# Tuning a minibinder against PilZ, one side chain at a time

The target was the pilus assembly protein PilZ from Lysobacter.

Target sequence: MNNAEYRNATRRDIHGSFDVVDTMTGQRIGQLLDLSASGLQVNSLLPLVQDALYQWRFPLPAGAGQATEEIECGVHVLWVDSENPGEYSAGGRFIQISTEARDRIRDWCEGS

Starting minibinder: MSAEEIAKKMLKMIELWAEYLGDEGYNEIDIAAPLGLYLVFQAPSTEALIEIVEELKKQSKDPELKEFFSTLLEFLKKGKIAKAIEFLRSYIRQ

Predicted starting complex, target first:
């Protein structure tokens, strides 16, 4: 997916708790704020580092009649914002994600 | 996990992700640099960080990647953490 397609990907706000876990450490990072086929935004109690590459896992509810599935991805954090210590938000681009996982995210974002 | 095991896992990730993104012009350093930045901030101590980067240098097969880690390691051993970060960011694509 090229840069123009990343900017045009349908986004969907997250309502509810979608925990994000760092698969290198097993540490819970925080919760998804929104999601698209090209990337995500998260809320974290821990400082995230702009420009760093993370490997994350989070659940994505499947469509009707399907089980909830875990998405594993490589995320390049593009920006970090903090209004207070312990209240961080960050946006990142999927630098690595399977085609199947990207398609499931796209369907989830568009099928609401 | 030991520094040796961490380095082995990270080099495997670097190889696989660079291959995955090869059509977009990414090489192994394009993956190693943002992973290096992750390491600088996630390692529990400068000593632990140095041990991991020593293993990354040692286990790297590609001469350019090995030189990349060698340069990073020099900054870290001299206690020049800000320079190490600047060095890593100089390779990170925007």
């Amino acid at each position: 997916m090229n840069n123009a397609e990343y900017r045009n990907a349908t986004r969907r706000d997250i309502h509810g708790s979608f925990d994000v876990v760092d698969t290198m450490t097993g540490q819970r990072i925080g919760q998804l704020l929104d999601l698209s086929a090209s990337g995500l935004q998260v809320n974290s109690l821990l400082p995230l580092v702009q420009d760093a590459l993370y490997q994350w896992r989070f659940p994505l509810p499947a469509g009707a009649g399907q089980a909830t599935e875990e998405i594993e991805c490589g995320v390049h954090v593009l920006w970090v914002d903090s209004e207070n210590p312990g209240e961080y938000s960050a946006g990142g681009r999927f630098i690595q994600i399977s085609t199947e996982a990207r398609d499931r995210i796209r369907d989830w974002c568009e099928g609401s | 996990m030991s520094a040796e095991e961490i380095a082995k896992k990270m080099l495997k990730m670097i190889e696989l992700w660079a291959e995955y993104l090869g059509d977009e012009g990414y090489n192994e350093i394009d993956i190693a640099a943002p992973l290096g930045l992750y390491l600088v901030f996630q390692a529990p101590s400068t000593e632990a960080l140095i041990e991991i980067v020593e293993e990354l240098k040692k286990q790297s097969k590609d001469p350019e990647l090995k030189e990349f880690f060698s340069t990073l390691l020099e900054f870290l051993k001299k206690g020049k953490i800000a320079k190490a970060i600047e060095f890593l960011r100089s390779y990170i694509r925007q």

All structures and binding effects described here were predicted by computation, not measured in a lab.

## 1. W17H

The first candidate put histidine in place of W17, a tryptophan on the binder's first helix that lay against the target's L53, G74, I95 and Q96. Computed binding went up, and this design became the incumbent.

H17 still touched L53, I95 and Q96, and it added a hydrogen bond to the target's Q55. A smaller ring with polar nitrogens probably suited this patch, where hydrophobic side chains sat among glutamines.

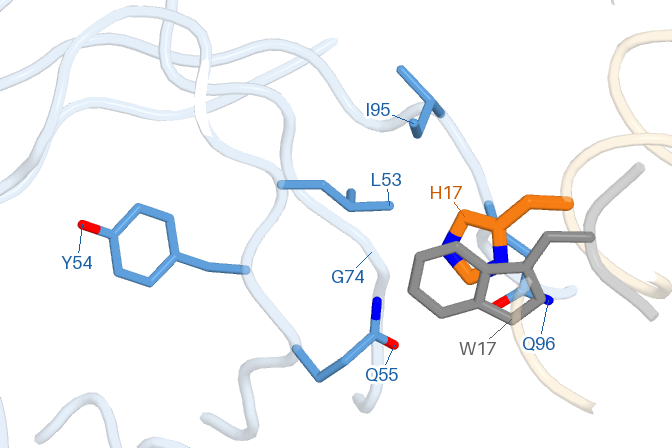
W17H, with the old side chain in gray, the new one in orange, and target residues including L53, Q55, I95 and Q96 in blue. Throughout, dashed lines are the polar contacts of just the one model drawn; some don't hold up in repeat predictions, and the text doesn't count them.

## 2. L21F

One turn along the same helix, L21 rested against the target's I95. With phenylalanine there, the modelled interaction got weaker, and the incumbent stayed.

F21 still reached I95, but its neighbors suffered. The binder's M13 lost the target's M24, while H17 lost its contact with L53 and its hydrogen bond to Q55. The rigid ring may have shifted how the helix sat on PilZ.

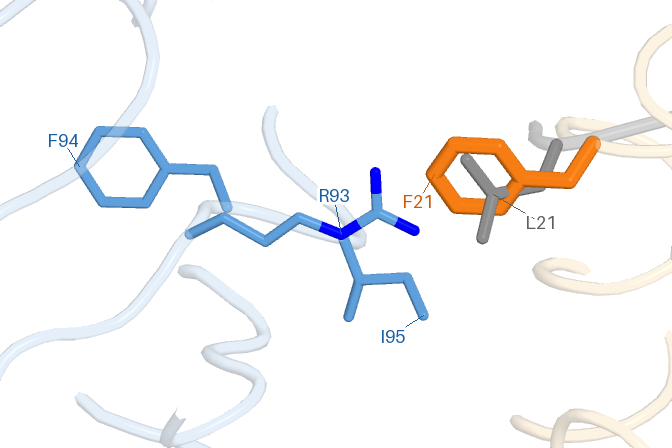
L21F beside the target's R93, F94 and I95.

## 3. F41M

On the binder's second helix, F41 made a hydrophobic contact with the target's V49. Replacing it with methionine was predicted to be very damaging, so phenylalanine remained.

The candidate could not be placed reliably on PilZ, leaving no new contacts to interpret. One possibility is that a slim, flexible chain could not cover V49 as a broad ring did.

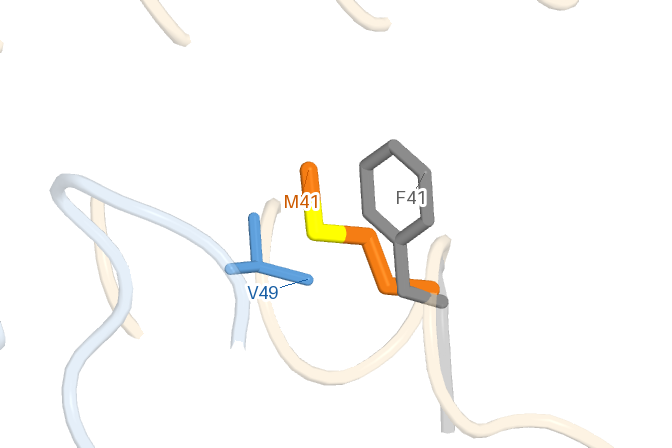
F41M laid onto the earlier design's pose, next to the target's V49.

## 4. L35I

L35, also on the second helix, only grazed the target's L53. Exchanging it for its isomer isoleucine was expected to hurt binding, and the replacement was dropped.

I35 made fuller contact with L53, but the binder's Y38 lost touch with the target's M24. Isoleucine branches closer to the backbone than leucine, which may have nudged the helix enough to trade one contact for a more useful one nearby.

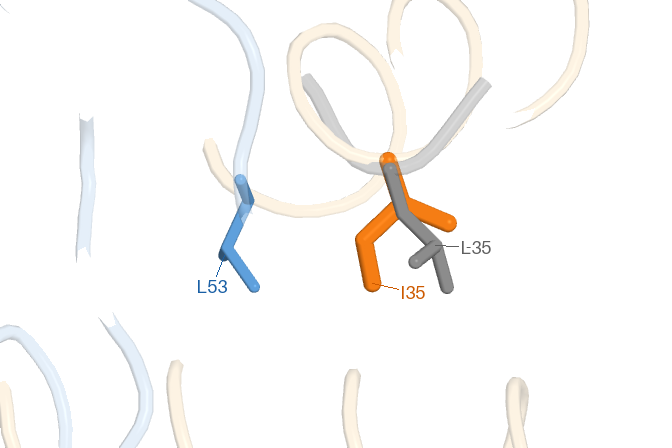
L35I and the target's L53.

## 5. L37F

The binder's L37 nestled among V49, D51 and A52 of the target, and this candidate enlarged it to phenylalanine. Computed binding fell sharply, leaving the incumbent in place.

No trustworthy bound arrangement emerged. A plausible reading is that leucine already filled the available space, and a ring kept the second helix from settling in.

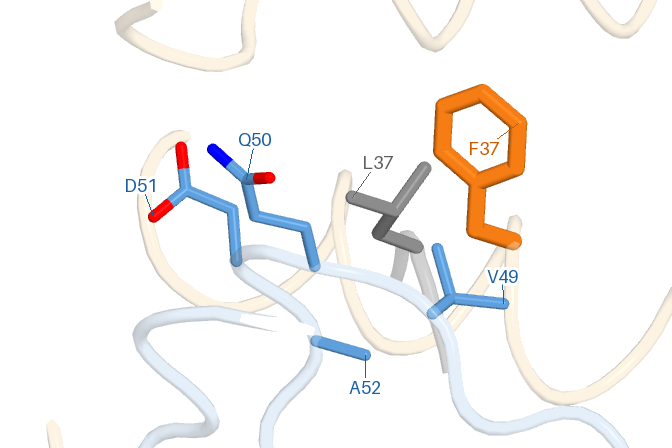
L37F near the target's V49, Q50, D51 and A52.

## 6. F41L

Leucine was tried next in place of F41, the binder's ring against the target's V49. The replacement was computed to be highly unfavorable and was not kept.

As with methionine, the binder's placement became uncertain. Both substitutes are hydrophobic and comfortable in helices, which suggests that the position depended on the size or flat shape of phenylalanine.

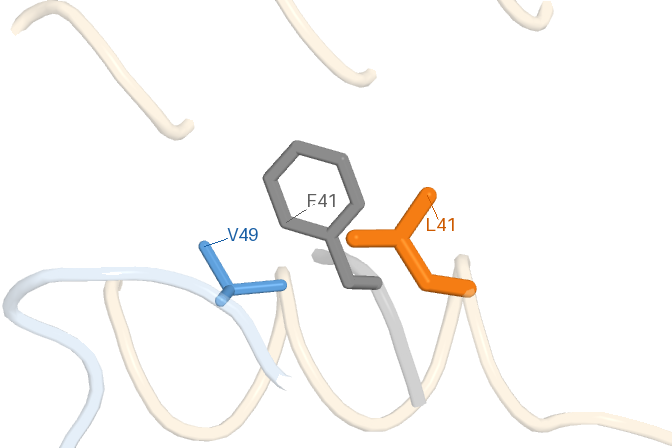
F41L alongside the target's V49.

## 7. A32G

A32, on the binder's second helix, had no consistent contact with the target. When it was trimmed to glycine, the modelled interaction got much weaker, so alanine stayed.

There was no dependable model of the complex, and direct contacts did not explain the result. Glycine makes a backbone more flexible, so it may have destabilized the helix that presented P34, L37, Y38 and F41 to PilZ.

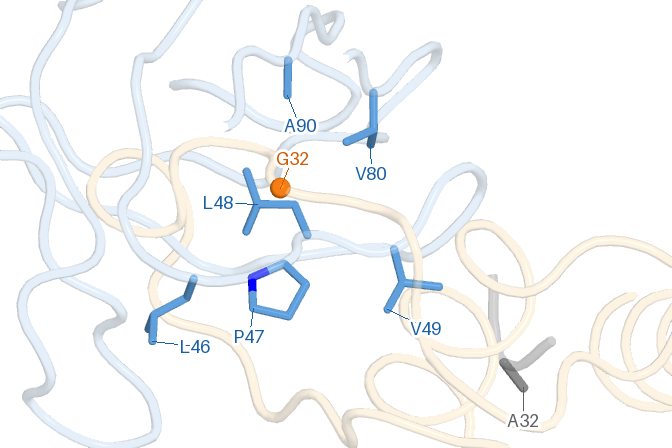
A32G laid onto the earlier design's pose, with the target's L46, P47, L48, V49, V80 and A90.

## 8. L21M

This candidate returned to the binder's L21, which leaned on the target's I95, and made it methionine. The change was predicted to be advantageous, and it joined W17H in a new incumbent.

M21 touched the same partner, so no new contact accounted for the gain. Its unbranched, flexible chain perhaps adapted to I95 more easily than forked leucine or rigid phenylalanine.

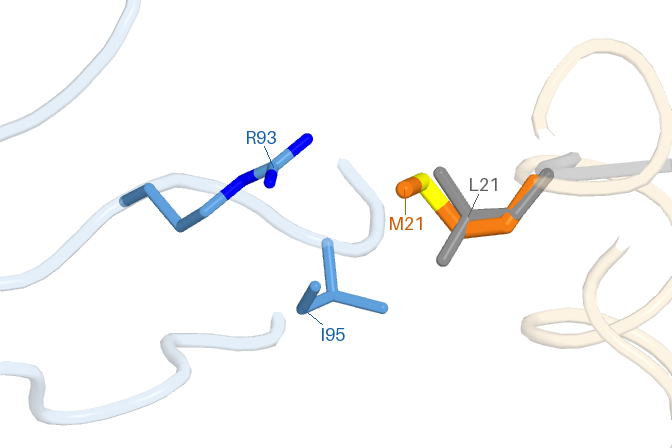
L21M with the target's R93 and I95.

## 9. P34R

P34, in the binder's second helix, sat against the target's A52 and L53 and shared a backbone-to-backbone hydrogen bond with L53. Arginine in its place sent computed binding steeply down, and proline was retained.

R34 preserved the hydrogen bond and the L53 contact and reached the target's H76. However, it gave up A52, and the binder's L37 came away from the target's V49. Compact proline probably allowed a close fit that a long, charged side chain disturbed.

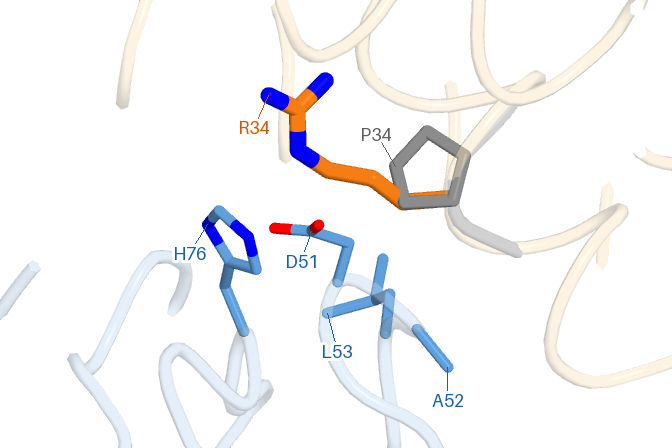
P34R among the target's D51, A52, L53 and H76.

## 10. M21Q

The binder's recently added M21, in contact with the target's I95, was changed to glutamine. This was predicted to be tolerated, with binding about level, and the incumbent kept methionine.

Q21 stayed against I95 and formed a hydrogen bond to its backbone. The binder's I31 also gained contact with I95, but its E24 lost a salt bridge to the target's R93. These changes may have cancelled out. Glutamine is also unbranched and flexible, fitting the idea that shape mattered more here than hydrophobicity.

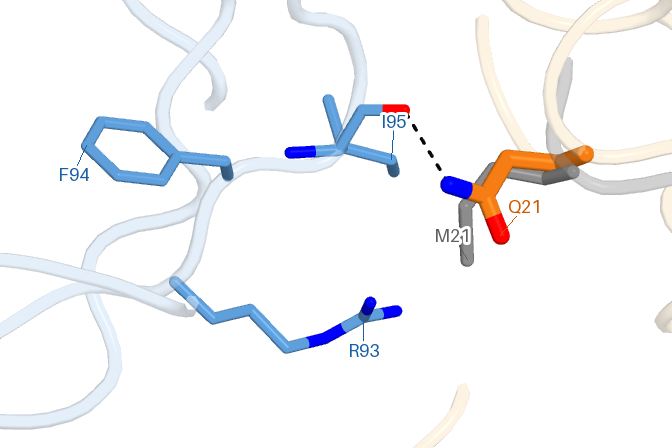
M21Q next to the target's R93, F94 and I95.

## 11. M13Q

Glutamine was also tried at M13, a first-helix residue that touched the target's M24 and Q55. Computed binding was essentially unchanged, and the replacement was not carried forward.

Q13 only brushed Q55, while the binder's R89 gained close contact with the target's D51. Either methionine's contacts contributed little, or the gain elsewhere made up for them.

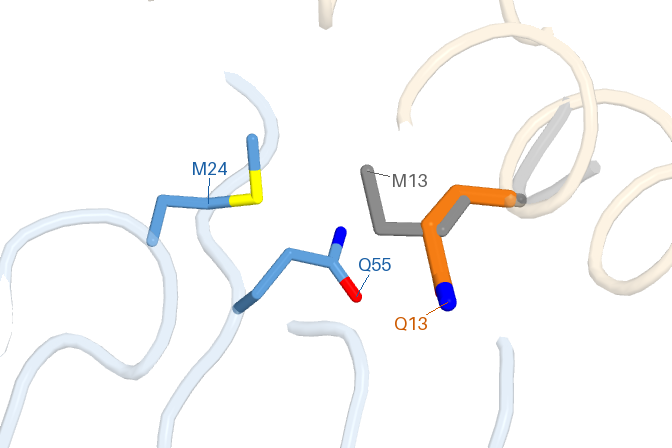
M13Q with the target's M24 and Q55.

## 12. M13F

The same binder methionine, lying against the target's M24 and Q55, then became phenylalanine. This replacement was expected to hurt badly, and M13 stayed.

F13 kept Q55 but exchanged M24 for the target's L53, and the binder's H17 lost its own contact with L53. The ring seemed to intrude on the histidine's space. Together with the glutamine result, this suggested that position 13 accepted polarity more readily than rigid bulk.

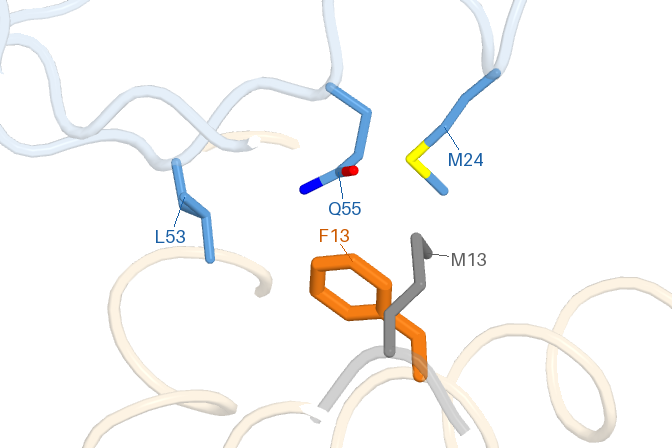
M13F near the target's M24, L53 and Q55.

## 13. Y26W

Y26, in a binder loop, made only glancing contact with the target's R93. With tryptophan there, the modelled interaction got stronger, and the incumbent now carried W17H/L21M/Y26W.

W26 lightly touched the target's H76 and I95 instead. Such faint contacts did not clearly explain the gain, though the larger ring may have covered the edge of the interface better or steadied the loop.

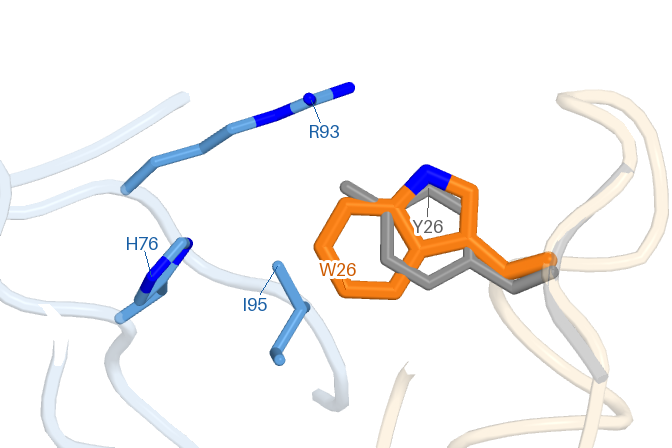
Y26W beside the target's H76, R93 and I95.

## 14. L37A

This candidate shortened the binder's L37 to alanine, removing most of the side chain that met the target's V49, D51 and A52. It was computed to be strongly unfavorable and was set aside.

The prediction gave no convincing position for the binder. Alanine likely left a gap where phenylalanine had been too bulky, pointing to a site that fitted something close to leucine's size.

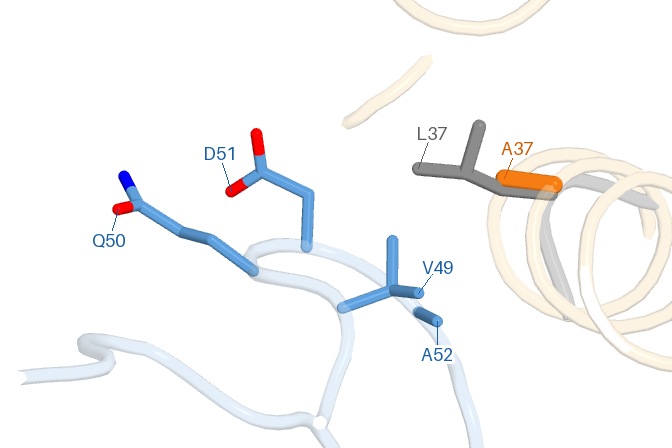
L37A laid onto the earlier design's pose, with the target's V49, Q50, D51 and A52.

## 15. I92Y

Near the binder's C terminus, the loop residue I92 rested on the target's D51. Tyrosine at this position was predicted to be severely damaging, so the incumbent stood.

Y92 still touched D51, and the contacts offered no explanation for so large a drop. The longer aromatic side chain may have been hard to accommodate beside an aspartate that also paired with the binder's R89.

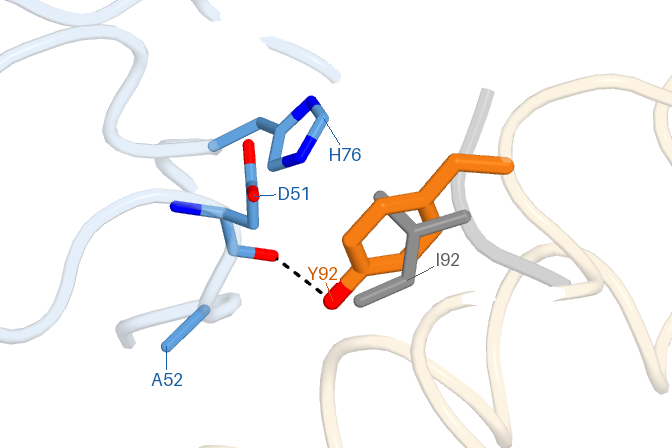
I92Y near the target's D51, A52 and H76.

## 16. Y38F

Y38, on the binder's second helix, lay against the target's D22, M24 and Y54 and formed a hydrogen bond with D22. Changing it to phenylalanine removed only the hydroxyl group. Computed binding went far down, and tyrosine was kept.

The complex could no longer be modelled with confidence. Since the ring was unchanged, the hydrogen bond to D22 was probably an important anchor. Without it, the aspartate may have faced a nonpolar surface with no partner.

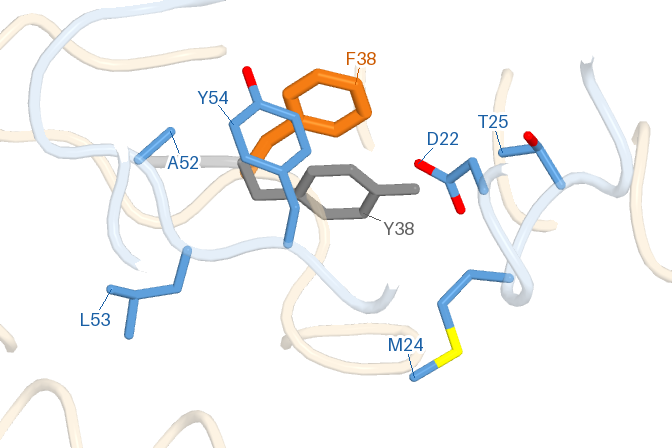
Y38F among target residues including D22, M24, T25 and Y54.

## The final design

The best design overall was candidate 13, carrying W17H/L21M/Y26W. Its predicted binding was far better than that of the starting design, and its interface was modelled with confidence.

Final sequence: MSAEEIAKKMLKMIELHAEYMGDEGWNEIDIAAPLGLYLVFQAPSTEALIEIVEELKKQSKDPELKEFFSTLLEFLKKGKIAKAIEFLRSYIRQ

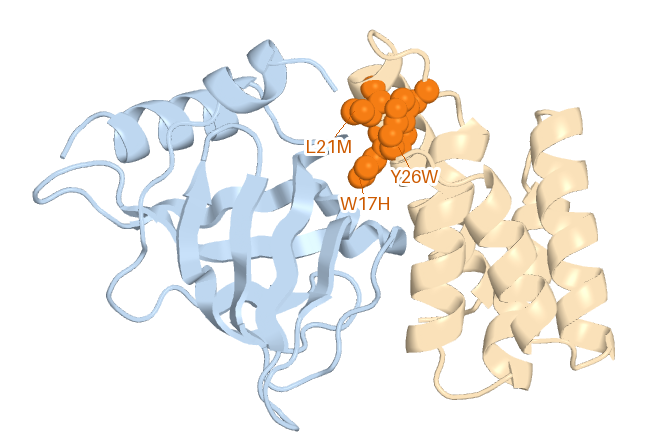
The whole final complex, with the target in pale blue, the binder in pale orange, and the side chains changed by W17H/L21M/Y26W as orange spheres.

## What PilZ wants from a binder

The predictions favored leaving the binder's second helix intact. That meant compact P34 against the target's A52 and L53, medium-sized L37 among V49, D51 and A52, the Y38 hydroxyl bonded to D22, and aromatic F41 over V49. Leucine was preferred to isoleucine at position 35, and alanine to glycine at 32.

The first helix and the loop after it offered more room for change. The models favored histidine at position 17, within hydrogen-bonding reach of the target's Q55, and tryptophan at 26. At 13 and 21 they favored flexible, unbranched chains, with methionine and glutamine doing about equally well.

Polar contacts rounded out the final model, although their contributions were never tested by replacement. The binder's Y20 formed a hydrogen bond with the target's R102, and its E24 and R89 made salt bridges with the target's R93 and D51, respectively.

The predictions argued against new aromatic rings at binder positions 13, 21, 37 and 92, arginine at 34, and smaller side chains at 37, 38 or 41. Overall, they favored side chains matched closely to the available space, with polar groups placed where PilZ could pair with them.